Substitutions in a nanobody against a TonB C-terminal domain

A glutamate, set in a strand among valines, isoleucines and arginines, marks the site studied here. The target is a TonB C-terminal domain-containing protein from an Acidobacteriota bacterium, and the binder is a nanobody. Every structure and binding outcome below is computed, and nothing has been measured.

Target sequence: MEEGVEGGVVGGVPGGVLGGVIGGTGDGVVMDYDQPPRAIKITQPKYPPDAFVKKIEGTVEVEILIDSTGRVAKARVVRSIPMLDGAALQTVYQWVFAPAIKNGRPVATVASAPVTFRIF

Starting nanobody: QVQLVETGGGLVQAGGSLRLSCAASGRTSGINIMAWFRQAPGTEREFVALISFLGYANYADSVKGRFVISRDNDKNMAYLQMNSLKSEDTAIYYCGAMEPGFGRPLRGPESYDYWGQGTQVTVSS

Folding the sequences together gives this model.
């Protein structure tokens, strides 16, 4: 039985890939978990003052790595709103999850984390 | 709403290769995970491969080492390079896309919000 590839982006690329991101299975990430991660603590972003004054609203999409302890170990902006991206990243690092479970054990996985900025 | 259109299917001899493409249009900012599933006559829709926005991927055991999933986020495209094709790879291949979020199984077809109409892949011996 073969395990997935550890560390970085690794895939067989025996054909040609015409661009974009080649899929890999790095960093001990498990995507075929039995139970998904579940949010325990989700905090709201702090609105950046310059974005607030300019009434910049929207949702920053962040891809997060939720480690086997349920903490956000890595986060990267995937759909940007430049004046909001930094706040979105700071916010997701505060979040806490019940980790994904595979074969009864907690595992690291990735998830999409929308962070919404709205002025009331 | 998102529309997905698959292309690249066709007839190929065993041992050959095909490259499938999935074009997403509409509100594509609401897409994170993209995946390929397949369905042969008389079977359930079966997971093939998935890829996250930043390139984390997972493959069904039956295709590991032969298939490579990729995506081009600027073009809202996902691709499946299928090499060393076997007759058991014959199926209709569907592109699926999942809205942003967490808390859903990634390999289950019920977790995907959008589906294409499929493209036929036929592998002849």
């Amino acid at each position: 039985m073969e395990e997935g590839v550890e560390g970085g982006v690794v895939g067989g690329v025996p054909g040609g890939v015409l661009g974009g991101v080649i899929g890999g299975t790095g960093d001990g990430v498990v995507m075929d978990y039995d139970q998904p991660p579940r949010a325990i603590k989700i905090t709201q972003p702090k609105y950046p003052p310059d974005a607030f004054v300019k009434k910049i609203e929207g949702t920053v999409e962040v891809e997060i790595l939720i480690d086997s302890t349920g903490r956000v170990a890595k986060a990267r902006v995937v759909r940007s709103i430049p004046m909001l991206d930094g706040a979105a990243l700071q916010t997701v690092y505060q979040w806490v999850f019940a980790p994904a479970i595979k074969n009864g054990r907690p595992v690291a996985t990735v998830a999409s984390a929308p962070v919404t900025f709205r002025i009331f | 709403q998102v529309q997905l259109v698959e292309t690249g299917g066709g007839l190929v001899q065993a041992g050959g290769s095909l490259r499938l493409s999935c074009a997403a249009s509409g509100r594509t900012s609401g897409i994170n995970i993209m995946a390929w599933f397949r369905q042969a006559p008389g079977t359930e829709r079966e997971f093939v491969a998935l890829i996250s926005f930043l390139g984390y991927a997972n493959y069904a055991d039956s295709v590991k080492g032969r298939f490579v999933i990729s995506r081009d986020n600027d073009k809202n495209m996902a691709y499946l390079q299928m090499n060393s094709l076997k007759s058991e790879d014959t199926a209709i291949y569907y592109c699926g896309a999942m809205e942003p979020g967490f808390g859903r199984p990634l390999r289950g077809p019920e977790s995907y919000d959008y589906w294409g109409q499929g493209t036929q892949v036929t592998v002849s011996s």

Residues are numbered sequentially along each chain, without an antibody numbering scheme, and substitutions are always in the binder. At the start, the binder's CDR2 loop lies against that glutamate, target E63, CDR1 meets target R79, and CDR3 reaches target M31, D32, Y33 and F97.

1. With L54M, is binding to the target tightened or loosened? Prediction: tightened, by the look of it. In CDR2, methionine keeps leucine's backbone hydrogen bond to target E63 and its packing against E63 and R76, but gives up V78. Binder Y56 gains a hydrogen bond to target K74. The flexible, unbranched side chain may settle more easily along the strand. This becomes the best design so far.

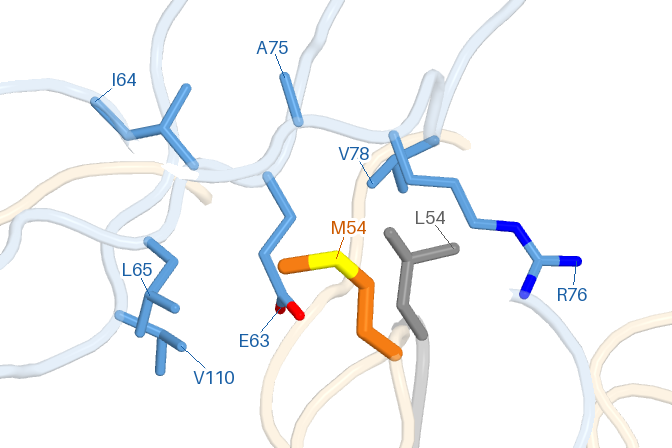
L54M near target E63, R76 and V78, with the old side chain gray, the new one orange and target residues blue. Throughout, dashed lines are the polar contacts of just the one model drawn; the text goes by what most predictions agree on, which may be fewer bonds.

2. Consider I33Y+Y56Q. Does it raise, lower or preserve binding? Prediction: it lowers it. In CDR1, Y33 rests against target M31 and V110, where isoleucine only grazed M31. In CDR2, Q56 keeps target V29 and V110 but loses tyrosine's contact with D27 and hydrogen bond to K74. The binder shifts, and its N32 trades a hydrogen bond to target E63 for one to S112. Either substitution could be responsible, and neither is kept.

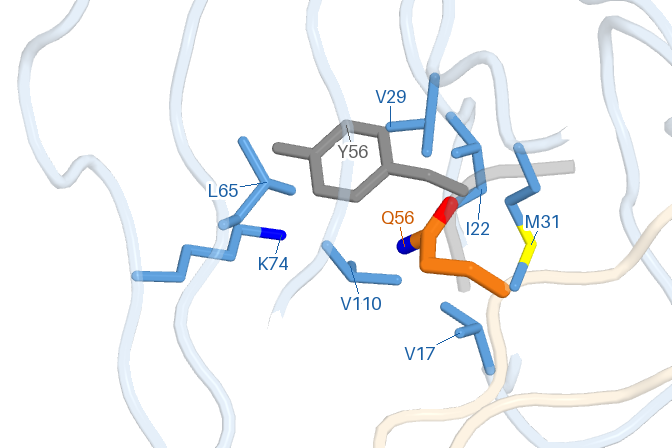
Y56Q with target V29, M31, K74 and V110.

3. True or false: with F53T, the binder no longer binds as well as the best design so far. Prediction: true, it binds far less well. This CDR2 position keeps its backbone hydrogen bond to target E63 and its contact with V78, but no longer reaches R76. Losing the large ring probably leaves this surface poorly covered, and F53 stays.

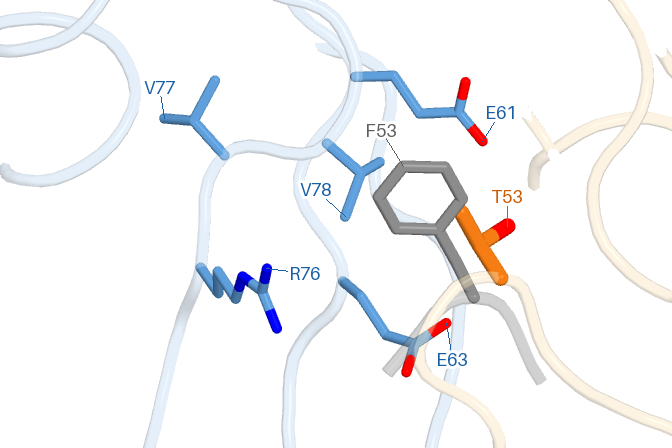
F53T beside target E63, R76 and V78.

4. Will N58H let the binder engage the target more strongly? Prediction: no, about as strongly. Histidine in CDR2 keeps asparagine's contact with target M31 and adds D32. However, the binder moves, losing hydrogen bonds to target E63 and G24 and bringing its R27 near the like charge of target R79. Gains and losses may cancel, so N58 remains.

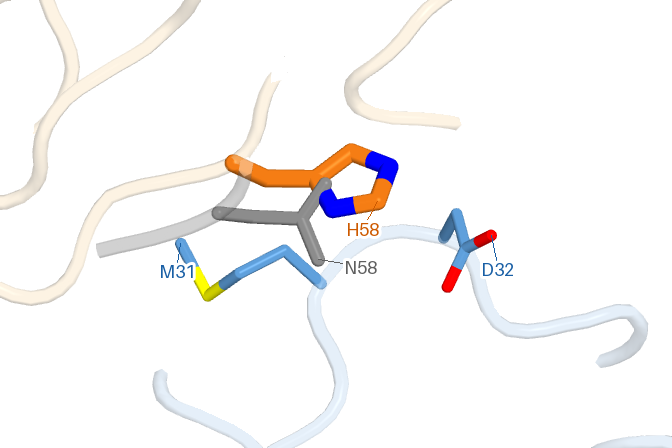
N58H beside target M31 and D32.

5. With N32Y+F53T, is binding tightened or loosened? Prediction: tightened, it appears. In CDR1, asparagine hydrogen-bonded to target E63 and touched S112. Tyrosine does both, adds packing against E63, V78 and A111, and hydrogen-bonds to the A111 backbone. T53 now reaches both target R76 and V78. Since F53T alone fared badly in design 3, the recovery points to Y32, whose ring may supply the missing bulk. Both substitutions join M54 in the best design so far.

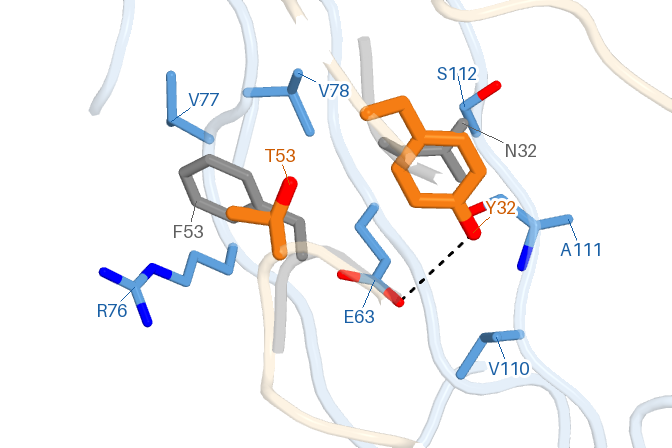
N32Y+F53T among target E63, R76, V78, A111 and S112.

6. Consider T53F+M54L. Does it raise, lower or preserve binding? Prediction: it lowers it. Both positions return to their starting residues while Y32 stays. Phenylalanine makes the same contacts as threonine, whereas leucine loses methionine's contact with target I64. That agrees with the preference for methionine in design 1, though the two effects cannot be separated here. T53 and M54 are retained.

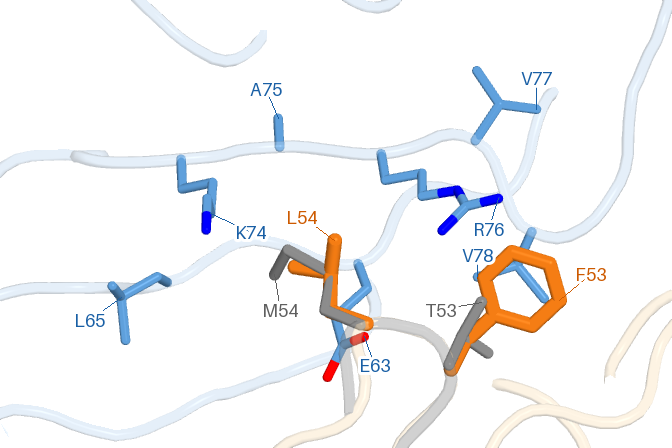
T53F+M54L near target E63, R76 and V78.

7. True or false: with N58S, the binder no longer binds as well as the best design so far. Prediction: false, it binds about as well. The binder repositions, but the smaller serine still touches target M31. Together with design 4, this suggests that the position accepts polar side chains of various sizes. N58 stays.

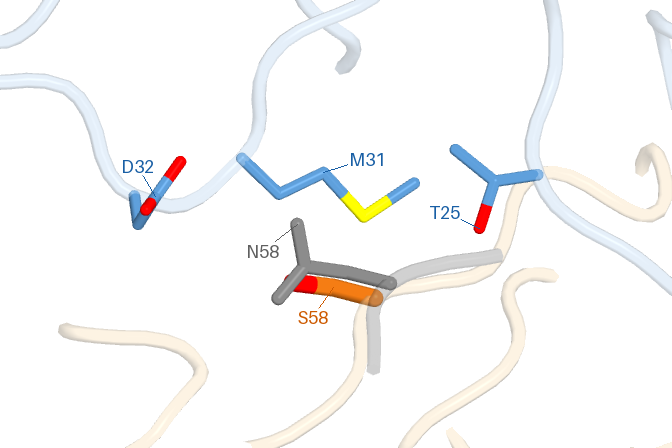
N58S with target T25, M31 and D32.

8. Will L106P let the binder engage the target more strongly? Prediction: no, about as strongly. Leucine in CDR3 lies against target M31, while proline only brushes M31 and Y33. As the binder shifts, its Y32 loses the hydrogen bond to target E63 and its Y56 leaves M31. The contacts do not explain why these losses cost so little. Proline is not adopted.

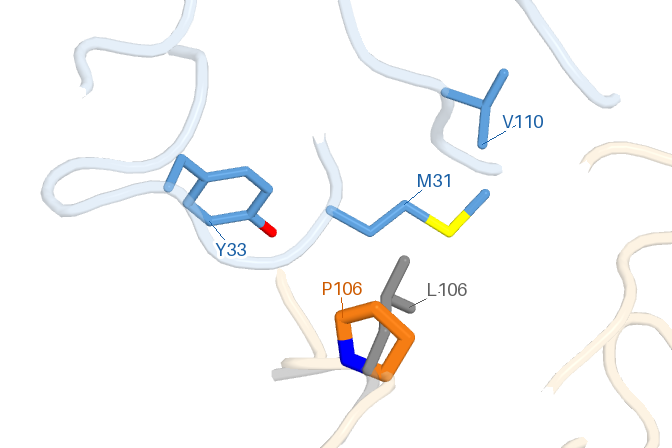
L106P facing target M31, Y33 and V110.

9. With T53V+M54L, is binding tightened or loosened? Prediction: loosened, and by a lot. Both positions lose their backbone hydrogen bonds to target E63. V53 also loses target R76, L54 loses I64, and binder Y32 comes away from V78 as the pose changes. Design 6 also carried L54 and suffered less, so valine seems to add harm, perhaps because it is neither polar like threonine nor broad like phenylalanine. The pair is discarded.

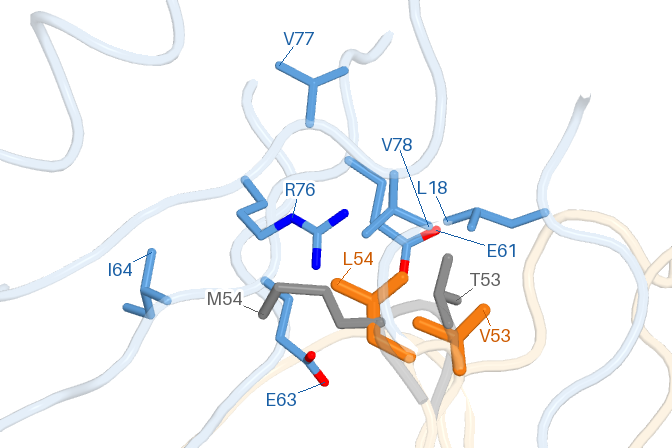
T53V+M54L near target E63, I64, R76 and V78.

10. Consider Y59A. Does it raise, lower or preserve binding? Prediction: it preserves it. This CDR2 tyrosine hydrogen-bonds to the backbone of target G23, in a glycine-rich loop, and alanine touches I22 instead. In the shifted pose, binder Y32 loses its hydrogen bond to target E63, while binder E99 gains a salt bridge with target R79, which may compensate. Y59 remains.

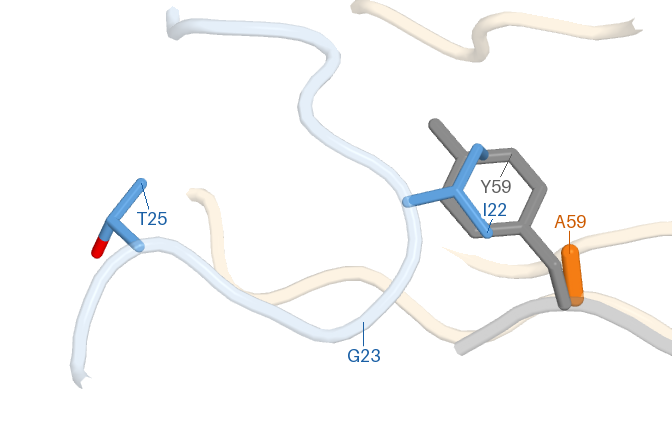
Y59A beside target I22, G23 and T25.

11. True or false: with Y32I, the binder no longer binds as well as the best design so far. Prediction: true, it binds much less well. Isoleucine still touches target V78 and S112 but loses both hydrogen bonds and the packing against E63 and A111. A new hydrogen bond from binder T53 to target E63 does not make up for this. Hydrophobicity alone seems insufficient without tyrosine's reach and hydroxyl, so Y32 stays.

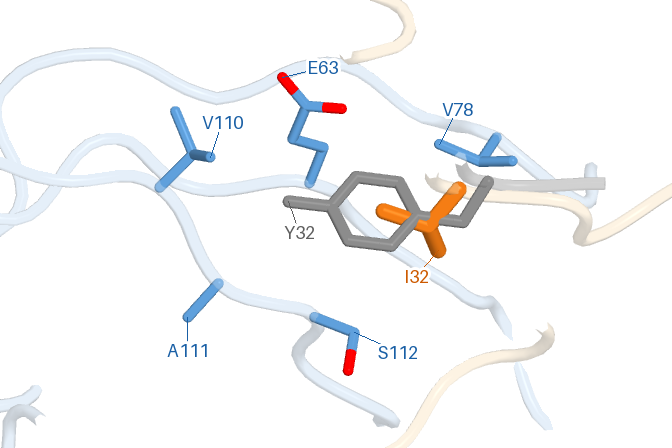
Y32I among target E63, V78, A111 and S112.

12. Will I51V let the binder engage the target more strongly? Prediction: no, about as strongly. Isoleucine in CDR2 touches target G23, whereas the shorter valine makes no lasting contact. The binder shifts, and its Y56 leaves target M31. The glycine-rich loop, probably flexible, seems to contribute little here. I51 is kept.

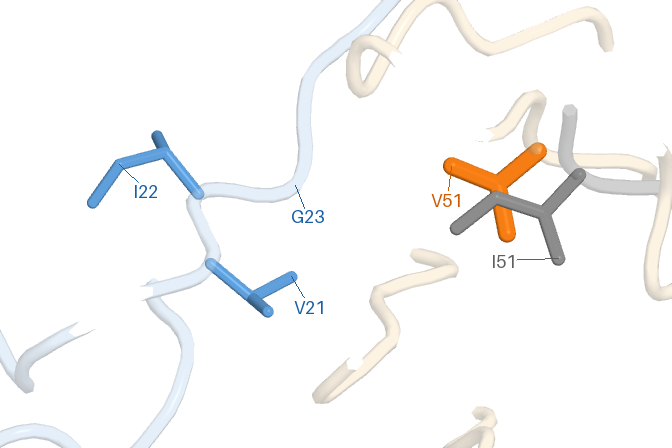
I51V near target V21, I22 and G23.

13. With T53E, is binding tightened or loosened? Prediction: seemingly neither. Glutamate keeps the backbone hydrogen bond to target E63 and the packing against R76 and V78, while binder Y56 loses target M31. No salt bridge to R76 appears, so the charge seems merely tolerated. T53 carries on.

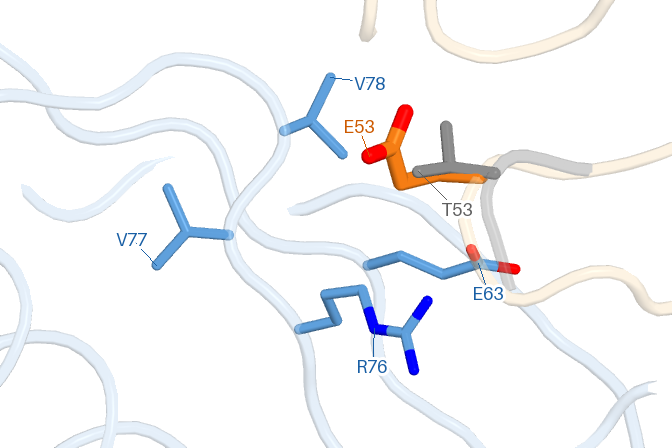
T53E beside target E63, R76 and V78.

14. Consider S29A. Does it raise, lower or preserve binding? Prediction: it preserves it. Either residue at this CDR1 position only skims target R79, so the serine hydroxyl probably does little. Binder Y32 again loses its hydrogen bond to target E63 without evident cost. S29 is left in place.

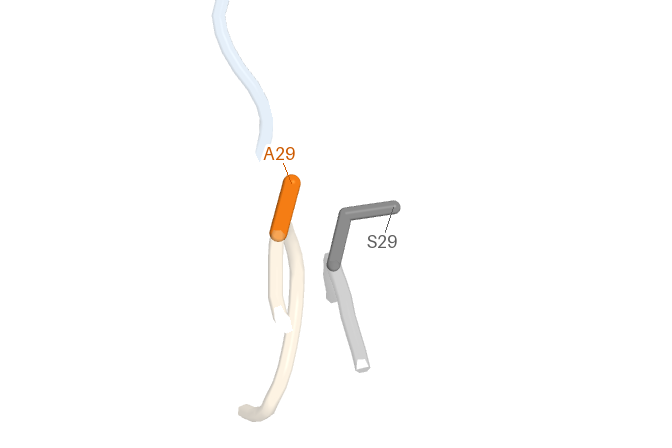
S29A, with no target residue close enough to be drawn.

15. True or false: with G55I, the binder no longer binds as well as the best design so far. Prediction: false, it binds about as well. Glycine in CDR2 lightly brushes target V21 through G24, while isoleucine rests on G20. The binder moves, gaining contacts with target L65 and V78 but losing others with E63 and M31. The bulk is apparently accommodated without benefit, and G55 stays.

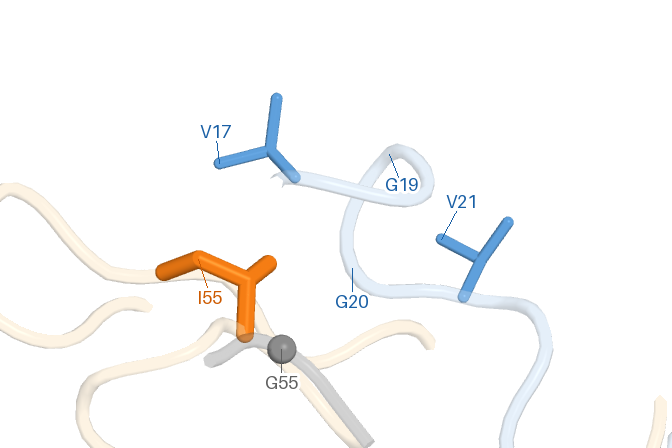
G55I near target V17, G19, G20 and V21.

16. Will L106F let the binder engage the target more strongly? Prediction: yes, more strongly. Leucine contacts only target M31, whereas phenylalanine spans M31, Y33 and V110, although binder Y56 gives up M31. A broad aromatic ring plausibly covers this hydrophobic patch better than leucine or proline can. F106 joins the best design so far.

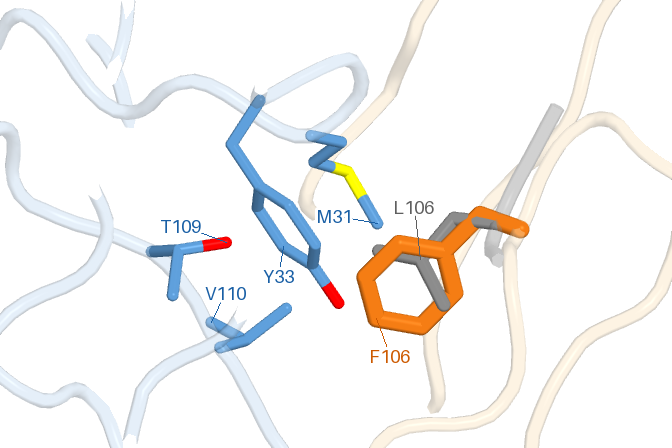
L106F against target M31, Y33 and V110.

17. With Y32N+M54L, is binding tightened or loosened? Prediction: loosened, and sharply. Asparagine offers only a hydrogen bond to target S112 in place of tyrosine's contacts with E63, V78, A111 and S112. Leucine exchanges target I64 and A75 for K74. Both may contribute, though design 3, which also paired N32 with T53, suggests that losing the tyrosine matters greatly. Neither is kept.

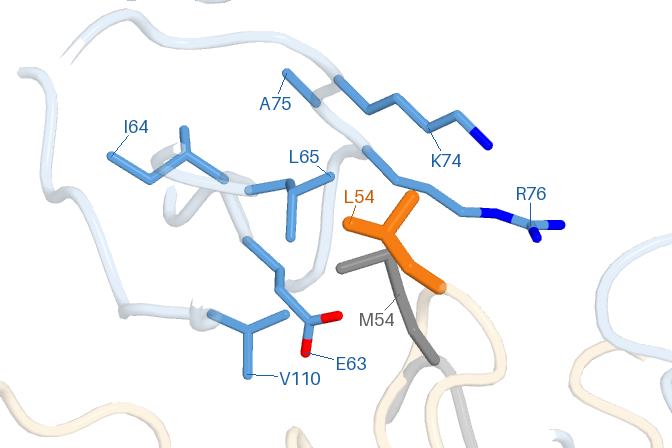
M54L near target E63, I64, K74, A75 and R76.

The best design overall is design 16, carrying N32Y+F53T+L54M+L106F. It is predicted to bind far better than the starting nanobody, with a confidently modelled interface.

Final nanobody: QVQLVETGGGLVQAGGSLRLSCAASGRTSGIYIMAWFRQAPGTEREFVALISTMGYANYADSVKGRFVISRDNDKNMAYLQMNSLKSEDTAIYYCGAMEPGFGRPFRGPESYDYWGQGTQVTVSS

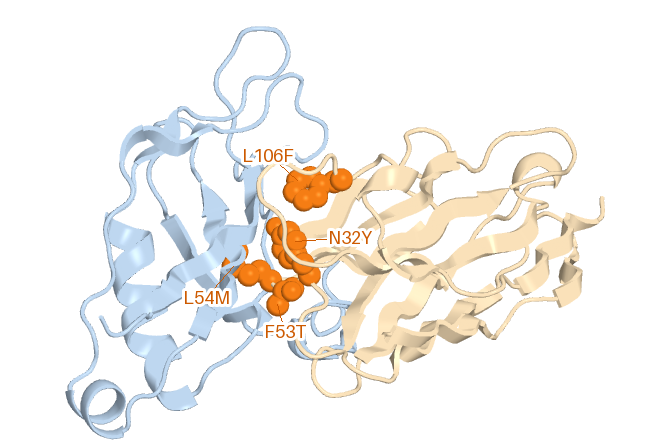
The final complex, with the target pale blue, the binder pale orange and side chains that differ from the start as orange spheres.

What does this target want from a binder? Around target E63, the predictions favor tyrosine at binder position 32, reaching V78, A111 and S112. Its packing and its bond to the A111 backbone seem to matter more than its hydrogen bond to E63, which several designs lose harmlessly. They also favor hydrogen bonds to E63 from the backbone of binder positions 53 and 54, with methionine at 54 and, alongside Y32, threonine or glutamate at 53.

On the neighboring hydrophobic surface, the predictions favor phenylalanine at binder position 106, over target M31, Y33 and V110. Binder F102 against target P37, I66, F97 and A111, and the salt bridge from binder R107 to target D32, complete the modelled interface but are never varied. Binder positions 29, 51, 55, 58 and 59 are indifferent to the substitutions tried. The predictions argue against isoleucine at 32, against threonine at 53 without Y32, against leucine at 54, especially beside V53, and against the pair I33Y+Y56Q.